User: The target is a DUF4304 domain-containing protein from the Bacteroidota/Chlorobiota group: MDNKEFKVLFGIIAKENSFERAFGGWFKESPECIAVLDLQKSNYGNYYQLMFKVYVQGMFGNVYIKSKTLLKNTGSVFRGEPPEYKDVFDLDVPIDDEKRKQKLESLFTGFIVPFTDEALTREGIKGLAQKEAVYLLPAVKEQLELLST

The starting minibinder is: MKKLDLKIKFGEHVAVFFLSDKLDLRAAIDLFQDLLEKNIPFEVEVRDVDDDSDFEEITKDEAREILKEAAKEVLN

Backbone model:
């Protein structure tokens, strides 16, 4: 599977899991948050880094909309793919195309969807932080408290 | 000033900060300082946004200077 085929495959699976393609990334929204999937190619090998970005409405006084800016910037909540899935994103690892597809589908149903669905609410983000699934800066924790009152 | 992206990687976390954006830059500075204070191992990479360059690993001293220089330009 080459780079173009992988990006097409990723996009098909993301769309099947309710992400919208826009601005070169993939978006899911709720009243409280916008979640972004950003698929970045590394310059150190034939592999990708999947980046999760979550923008919280009202945080630091901002109102967010789907835009190139959300893909360009980092969210208040961020992380990468789980390490057991890094081989899916490495096109030099000898995985046959059907197995790579199946593992990417498993990543979506088993991690990406549950994680982003939880991250689409302020209370869900607090729960993710308690589980150490995300790292919250002190300023972000403070803003989450302010928005809860 | 150059438009730079700074990538910070630690544990299972990765963030890319657009250093010409005030909020991203503040977040990058705060994360950099928080990881150092807590003695958490991390890697830093940089790329020139306008040059369509790939990320290159840099030292923490180089990252500190980049963040300091960006702060003078963007946070004034």
């Amino acid at each position: 599977m080459d780079n173009k085929e992988f990006k097409v495959l990723f996009g098909i699976i993301a769309k099947e899991n309710s992400f919208e393609r826009a601005f070169g990334g993939w978006f899911k929204e709720s009243p409280e948050c916008i979640a972004v999937l950003d698929l970045q190619k590394s310059n150190y090998g034939n592999y990708y880094q999947l980046m999760f970005k979550v923008y919280v409405q009202g945080m630091f006084g901002n109102v967010y909309i789907k835009s190139k800016t959300l893909l360009k910037n980092t969210g208040s909540v961020f992380r990468g793919e789980p390490p057991e899935y890094k081989d899916v994103f490495d096109l030099d690892v000898p995985i046959d195309d059907e197995k790579r597809k199946q593992k990417l589908e498993s990543l979506f149903t088993g991690f990406i969807v549950p994680f982003t669905d939880e991250a689409l609410t302020r209370e869900g983000i607090k729960g993710l932080a308690q589980k150490e699934a995300v790292y919250l800066l002190p300023a972000v924790k403070e803003q989450l408290e302010l928005l809860s009152t | 000033m150059k438009k730079l992206d700074l990538k910070i990687k630690f544990g299972e976390h990765v963030a890319v900060f657009f250093l010409s954006d005030k909020l991203d830059l503040r977040a990058a500075i705060d994360l950099f300082q928080d990881l150092l204070e807590k003695n958490i191992p991390f890697e830093v990479e940089v790329r020139d946004v306008d040059d369509d360059s790939d990320f290159e690993e840099i030292t923490k001293d180089e990252a500190r200077e980049i963040l300091k220089e960006a702060a003078k330009e963007v946070l004034n």

Where do they meet?

Reply: The binder's second strand lies along the target's Met51, Thr74 and Phe78, its first helix faces the target's Tyr135 and Leu137, and a loop reaches the target's Asn43 and Tyr44. All structures and binding outcomes here are computational estimates, not measurements.

User: Each variant swaps binder residues in the parent sequence, the best so far. What is predicted for histidine 13 to leucine with aspartate 21 to tyrosine?

Reply: Decline, and a steep one. The parent's His13 rests against the target's Val134 and Tyr135, while Asp21 grazes the target's Asn73. The variant cannot be placed reliably, so the cause is unclear.

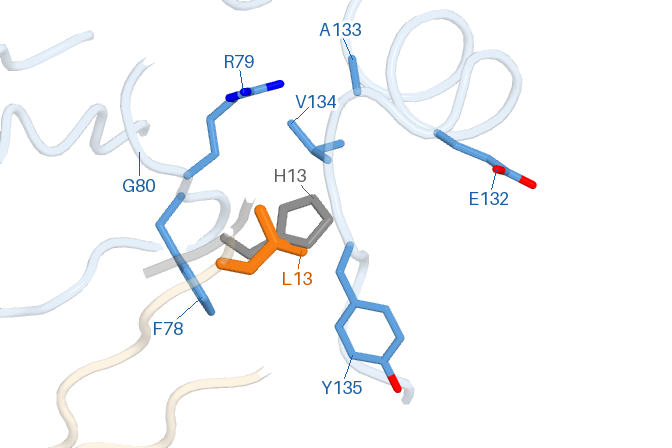
Histidine 13 to leucine near the target's Val134 and Tyr135, with the old side chain gray, the new orange and target residues blue. Dashes in these pictures mark polar contacts in a single prediction; some don't hold up in repeat predictions, and the text doesn't count them.

User: True or false: phenylalanine 17 to tyrosine with aspartate 54 to tyrosine changes predicted binding very little.

Reply: False; it deteriorates sharply. The tyrosines keep their predecessors' contacts with the target's Thr74 and Asn43, respectively, but the binder's Asp24 loses its hydrogen bond to the Thr74 backbone, which may contribute.

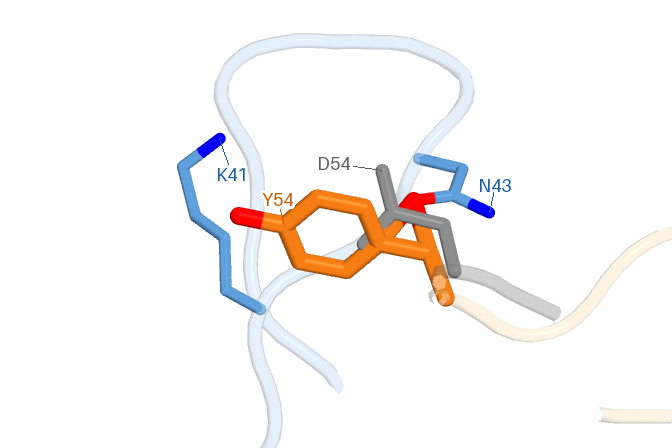
Aspartate 54 to tyrosine beside the target's Lys41 and Asn43.

User: Will the target be bound less tightly after phenylalanine 17 to glutamate and aspartate 24 to valine?

Reply: Yes, far less tightly in the prediction, with no dependable pose. Both original residues meet the target's Thr74. A charge replaces the ring, and valine's side chain cannot hydrogen-bond, so either swap could be responsible.

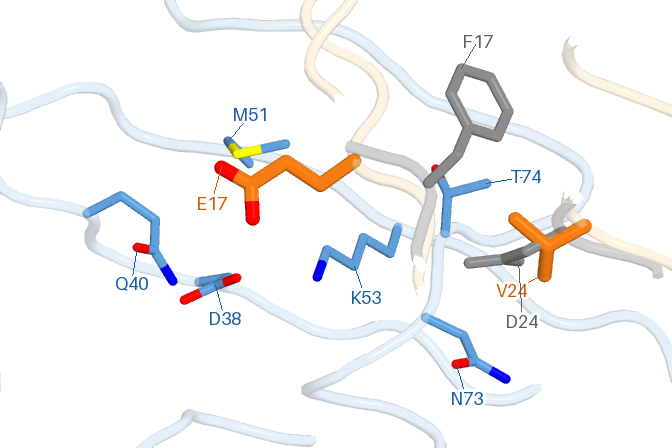
Phenylalanine 17 to glutamate and aspartate 24 to valine, overlaid on the earlier pose near the target's Asn73 and Thr74.

User: Do aspartate 30 to leucine and valine 49 to tryptophan improve complementarity?

Reply: No, predicted binding worsens. Though hydrophobic, Leu30 only brushes the target's Leu137, which aspartate sits against. Trp49, like valine, hardly reaches the target's Lys72, and the binder's Phe18 loses contact with that lysine.

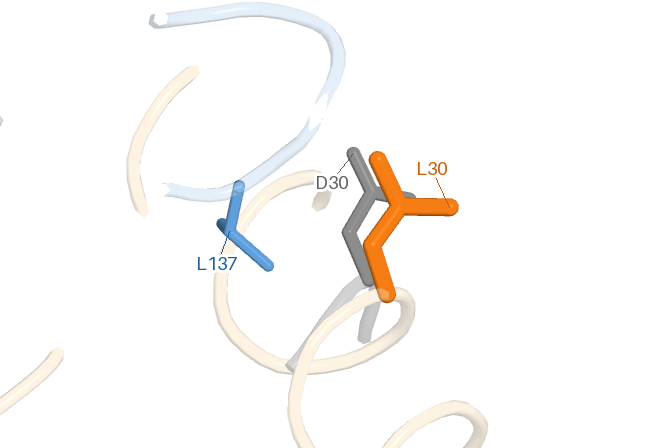
Aspartate 30 to leucine beside the target's Leu137.

User: Does binding survive phenylalanine 10 to tryptophan and valine 16 to tyrosine intact?

Reply: No, it is predicted to weaken greatly, and the placement is uncertain. In the parent's strands, Phe10 meets the target's Phe78 and Tyr135, and Val16 its Met51. Larger side chains may crowd these hydrophobic contacts.

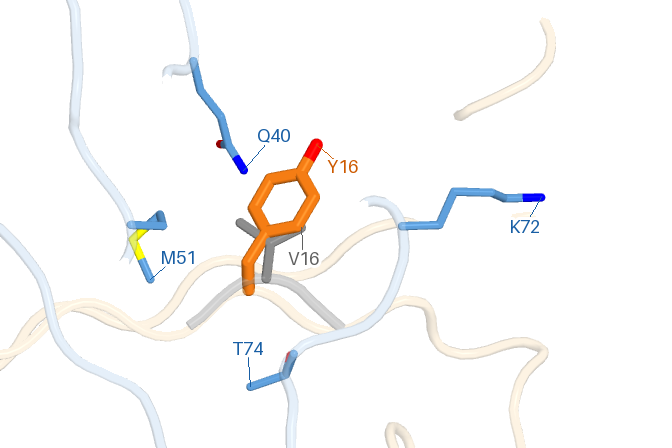
Valine 16 to tyrosine near the target's Met51 and Thr74.

User: Your verdict on alanine 15 to serine with aspartate 30 to glutamate: help, hindrance or neither?

Reply: A major predicted hindrance, leaving no trustworthy pose. Ala15 sits against the target's Phe78, where a hydroxyl might lack a partner, though the swap facing the target's Leu137 could also matter.

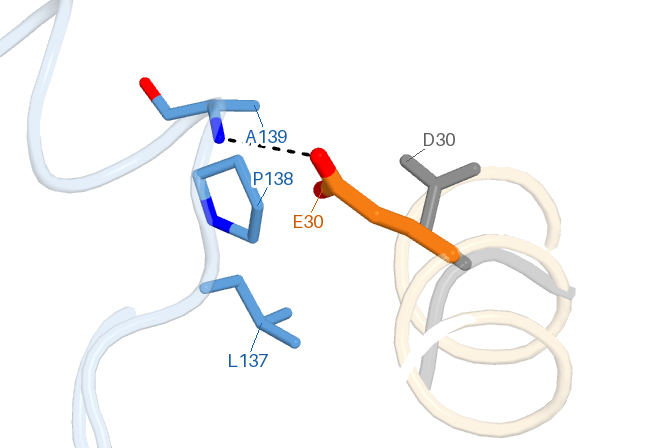
Aspartate 30 to glutamate near the target's Leu137, Pro138 and Ala139.

User: What verdict describes aspartate 34 to glutamate with arginine 47 to valine?

Reply: Improvement, by prediction. On the helix, the longer Glu34 keeps the hydrogen bond to the target's Tyr135 and now nestles against that ring and Pro138. Val47 gives up arginine's faint contact with the target's Gln40. The binder's Ser53 gains a backbone hydrogen bond to the target's Asn43, while Lys38 loses its bond to Tyr135. Glutamate's reach may help, but the swaps are not separated. Both join the parent sequence.

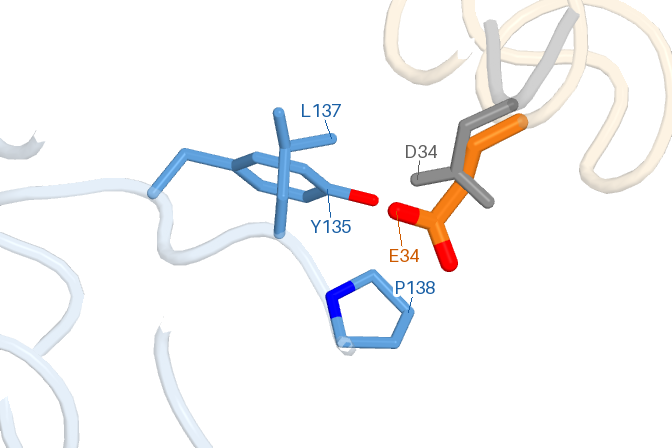
Aspartate 34 to glutamate beside the target's Tyr135 and Pro138.

User: True or false: phenylalanine 18 to asparagine with aspartate 30 to glutamate hardly alters predicted binding.

Reply: False; it deteriorates. Asn18 trades contact with the target's Lys72 for a hydrogen bond to its Asn73, and Glu30 extends along the target's Leu137 and Pro138 to bond with the Ala139 backbone. However, the binder's Ser53 and Asp54 lose hydrogen bonds to the target's Asn43 and Ser42, perhaps outweighing the gains.

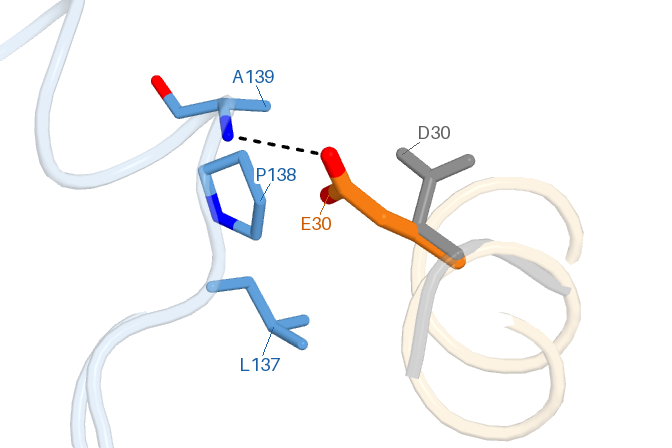
Aspartate 30 to glutamate with the target's Leu137, Pro138 and Ala139.

User: Is the target held less tightly after alanine 15 to asparagine and glutamate 34 to threonine?

Reply: Yes, much less, according to the prediction, and no clear pose emerges. Asparagine may be too large or polar beside the target's Phe78, and threonine too short to reach its Tyr135.

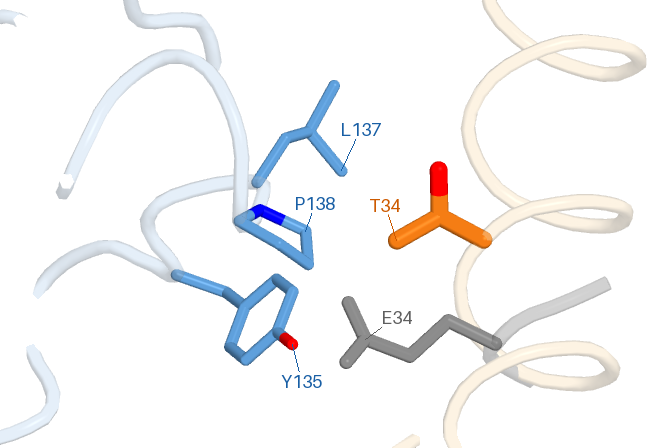
Glutamate 34 to threonine near the target's Tyr135 and Pro138.

User: Is the fit better with lysine 38 to glutamate and phenylalanine 55 to leucine?

Reply: No, predicted binding worsens greatly. Glu38 loses lysine's slight contact with the target's Tyr135. Leu55 settles against the target's Tyr44 with a backbone hydrogen bond, whereas phenylalanine skims its Gln40. The binder's Asp54 loses its bond to the target's Ser42, but these contacts hardly explain so large a drop.

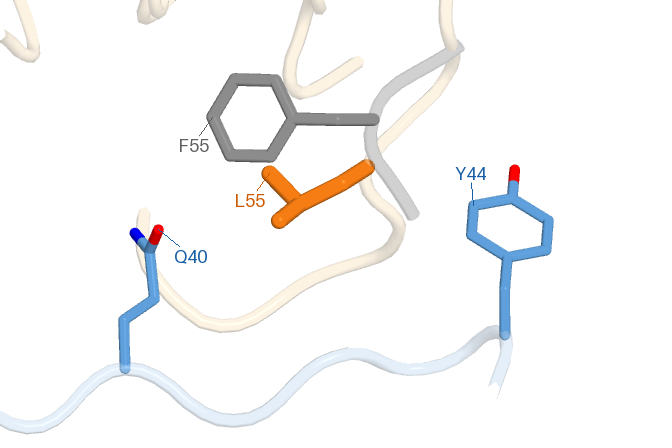
Phenylalanine 55 to leucine near the target's Gln40 and Tyr44.

User: Does binding come through glutamate 12 to proline and phenylalanine 18 to asparagine intact?

Reply: Yes, and it is predicted to improve. Pro12 gives up a salt bridge with the target's Arg79 and contact with Pro83, but leans on Arg79 and keeps the backbone hydrogen bond to Gly80. Proline may stiffen this binder loop. Asn18 again leaves the target's Lys72 to bond with Asn73, which the binder's Asp21 now also contacts. Both swaps carry forward, with the credit unresolved.

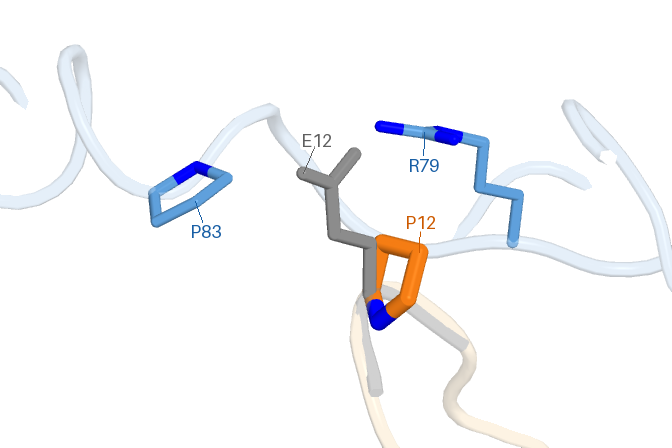
Glutamate 12 to proline beside the target's Arg79 and Pro83.

User: Help, hindrance or neither: aspartate 30 to histidine with phenylalanine 55 to lysine?

Reply: A large hindrance, as modelled. His30 adds the target's Pro138 to its Leu137 contact, and Lys55 lies against the target's Tyr44, keeping the backbone bond. The cost may lie nearby: the binder's Glu34 loses packing against the target's Tyr135, and Asp54 loses its Asn43 contact and Tyr44 backbone bond.

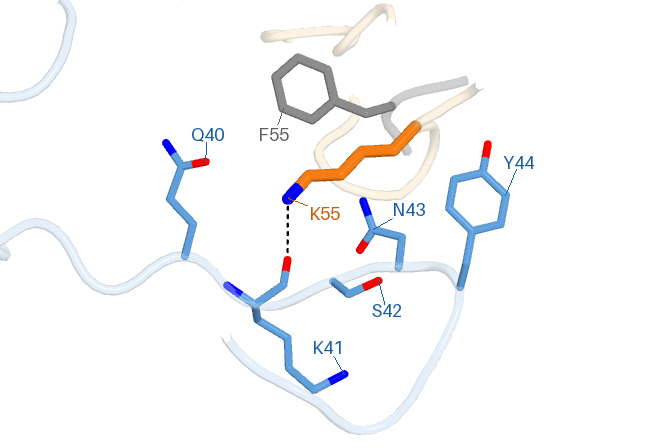
Phenylalanine 55 to lysine near the target's Asn43 and Tyr44.

User: A verdict on phenylalanine 17 to tyrosine with glutamate 34 to glutamine?

Reply: Decline, predicted to be severe, with no credible placement. Tyrosine adds a hydroxyl near the target's Thr74, and glutamine removes the charge beside its Tyr135. Both Tyr17 variants fare badly, though neither isolates that swap.

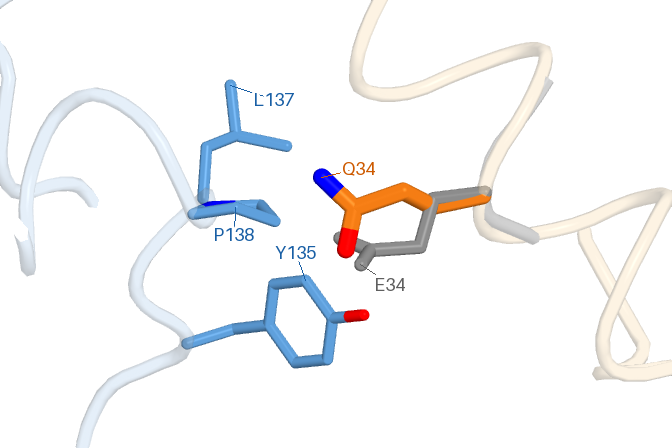
Glutamate 34 to glutamine, overlaid on the earlier pose near the target's Tyr135 and Pro138.

User: True or false: leucine 31 to isoleucine with glutamate 34 to valine leaves predicted binding much the same.

Reply: False; it deteriorates drastically, and the pose is unresolved. Leu31 fits among the target's Phe78, Tyr135 and Leu137, where isoleucine's different branching may not suit. Valine also lacks glutamate's means of bonding to Tyr135.

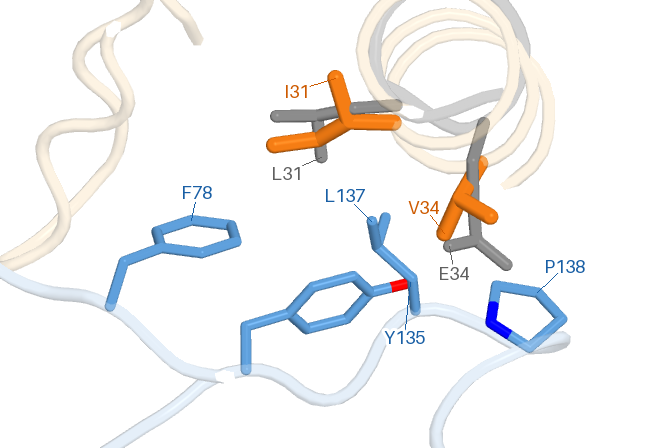
Leucine 31 to isoleucine and glutamate 34 to valine near the target's Phe78, Tyr135 and Leu137.

User: Will binding be looser after serine 20 to threonine and aspartate 30 to glutamate?

Reply: No, it is predicted to be tighter. Loop position 20 makes no lasting target contact either way. Glu30 keeps the target's Leu137 and adds Pro138 and a hydrogen bond to the Ala139 backbone, although the binder's Asp24 and Glu34 lose some packing. Glutamate's reach is a plausible cause, but similar contacts accompany an earlier decline, so context seems to matter. Both swaps enter the parent sequence.

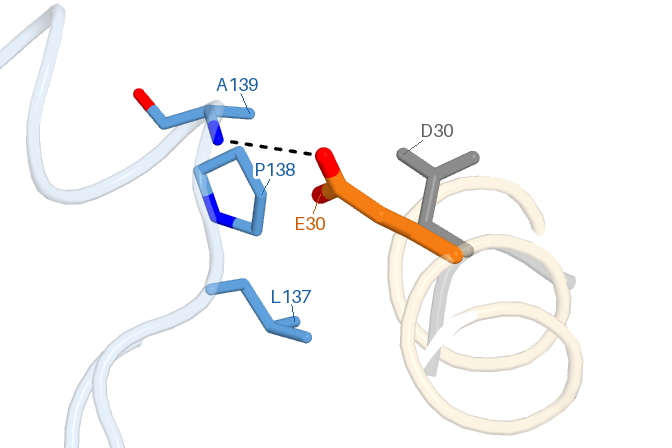
Aspartate 30 to glutamate alongside the target's Leu137, Pro138 and Ala139.

User: Do phenylalanine 17 to asparagine and phenylalanine 55 to leucine improve complementarity?

Reply: No, predicted binding becomes far worse. Asn17 replaces ring packing with a hydrogen bond to the target's Thr74, and Leu55 loses the target's Gln40. The binder shifts, parting its Leu23 from the target's Phe60 and its Glu30 from Leu137 and Pro138. Either ring may help hold it in place.

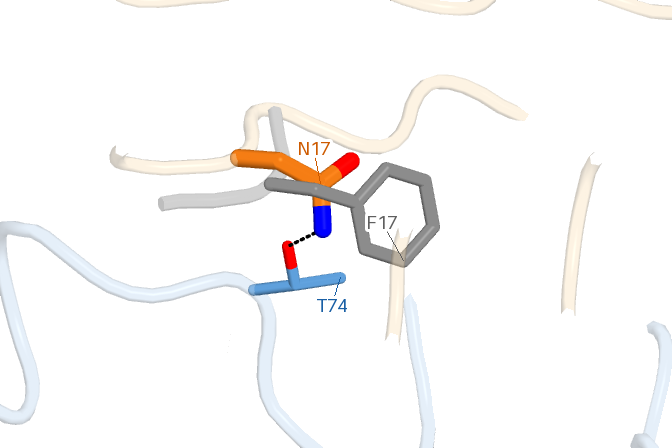
Phenylalanine 17 to asparagine beside the target's Thr74.

User: Does binding withstand proline 12 to tyrosine and alanine 15 to histidine?

Reply: No, it weakens heavily in the prediction, which finds no convincing pose. Tyrosine removes proline's rigidity beside the target's Arg79, and histidine may crowd its Phe78.

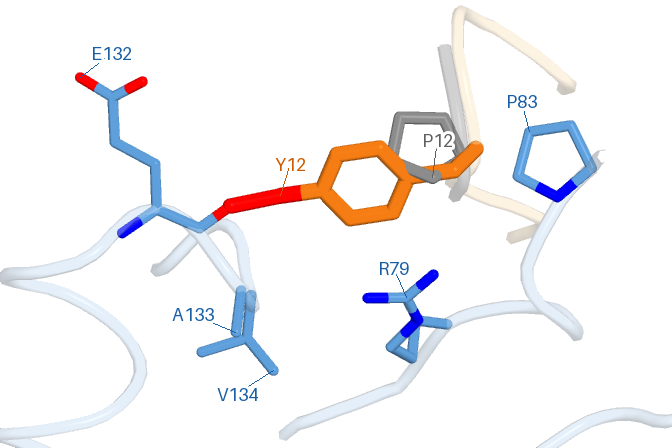
Proline 12 to tyrosine near the target's Arg79 and Pro83.

User: And your verdict on alanine 27 to valine with leucine 31 to tyrosine?

Reply: A serious predicted hindrance, again without a reliable placement. Ala27 just reaches the target's Leu137, and Leu31 lies against it, Phe78 and Tyr135. Enlarging both may overfill that space.

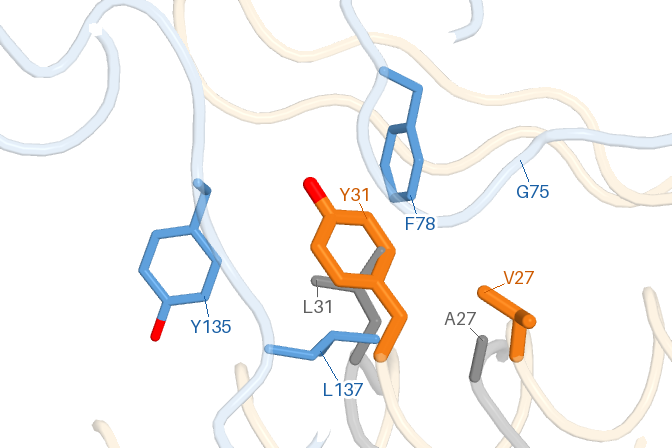
Alanine 27 to valine and leucine 31 to tyrosine near the target's Phe78, Tyr135 and Leu137.

User: Which design is best overall, and what does this target want?

Reply: The best carries Pro12, Asn18, Thr20, Glu30, Glu34 and Val47. It is predicted to bind far better than the start, with a confidently modelled interface: MKKLDLKIKFGPHVAVFNLTDKLDLRAAIELFQELLEKNIPFEVEVVDVDDDSDFEEITKDEAREILKEAAKEVLN

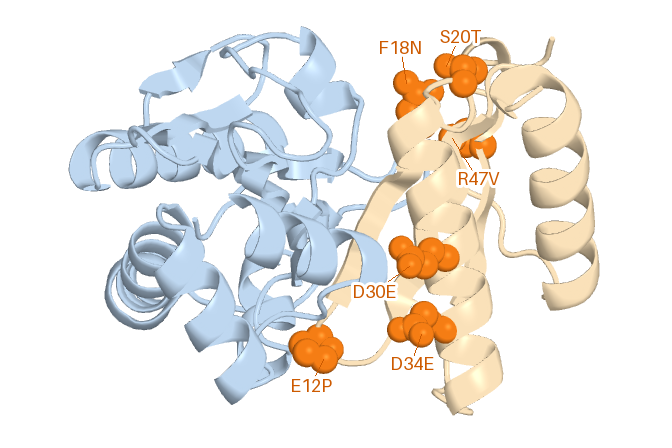
The final complex, with the target pale blue, the binder pale orange and changed side chains as orange spheres.

The predictions favor keeping the binder's Phe10, His13, small Ala15 and Leu31 around the target's Phe78 and Tyr135, with Val16 on its Met51 and Phe17 on its Thr74. On the helix, they favor long acidic side chains: Glu30 toward the target's Ala139 backbone and Glu34 toward its Tyr135. They also favor rigid Pro12 by the target's Arg79, polar Asn18 and Asp24 by its Asn73 and Thr74, and Asp54 and Phe55 along its Gln40 to Tyr44 stretch.

They disfavor extra bulk or polarity in the hydrophobic center, short or neutral replacements for Glu34, and new contacts that cost existing hydrogen bonds. Since every swap comes paired, these single-position preferences remain inferences.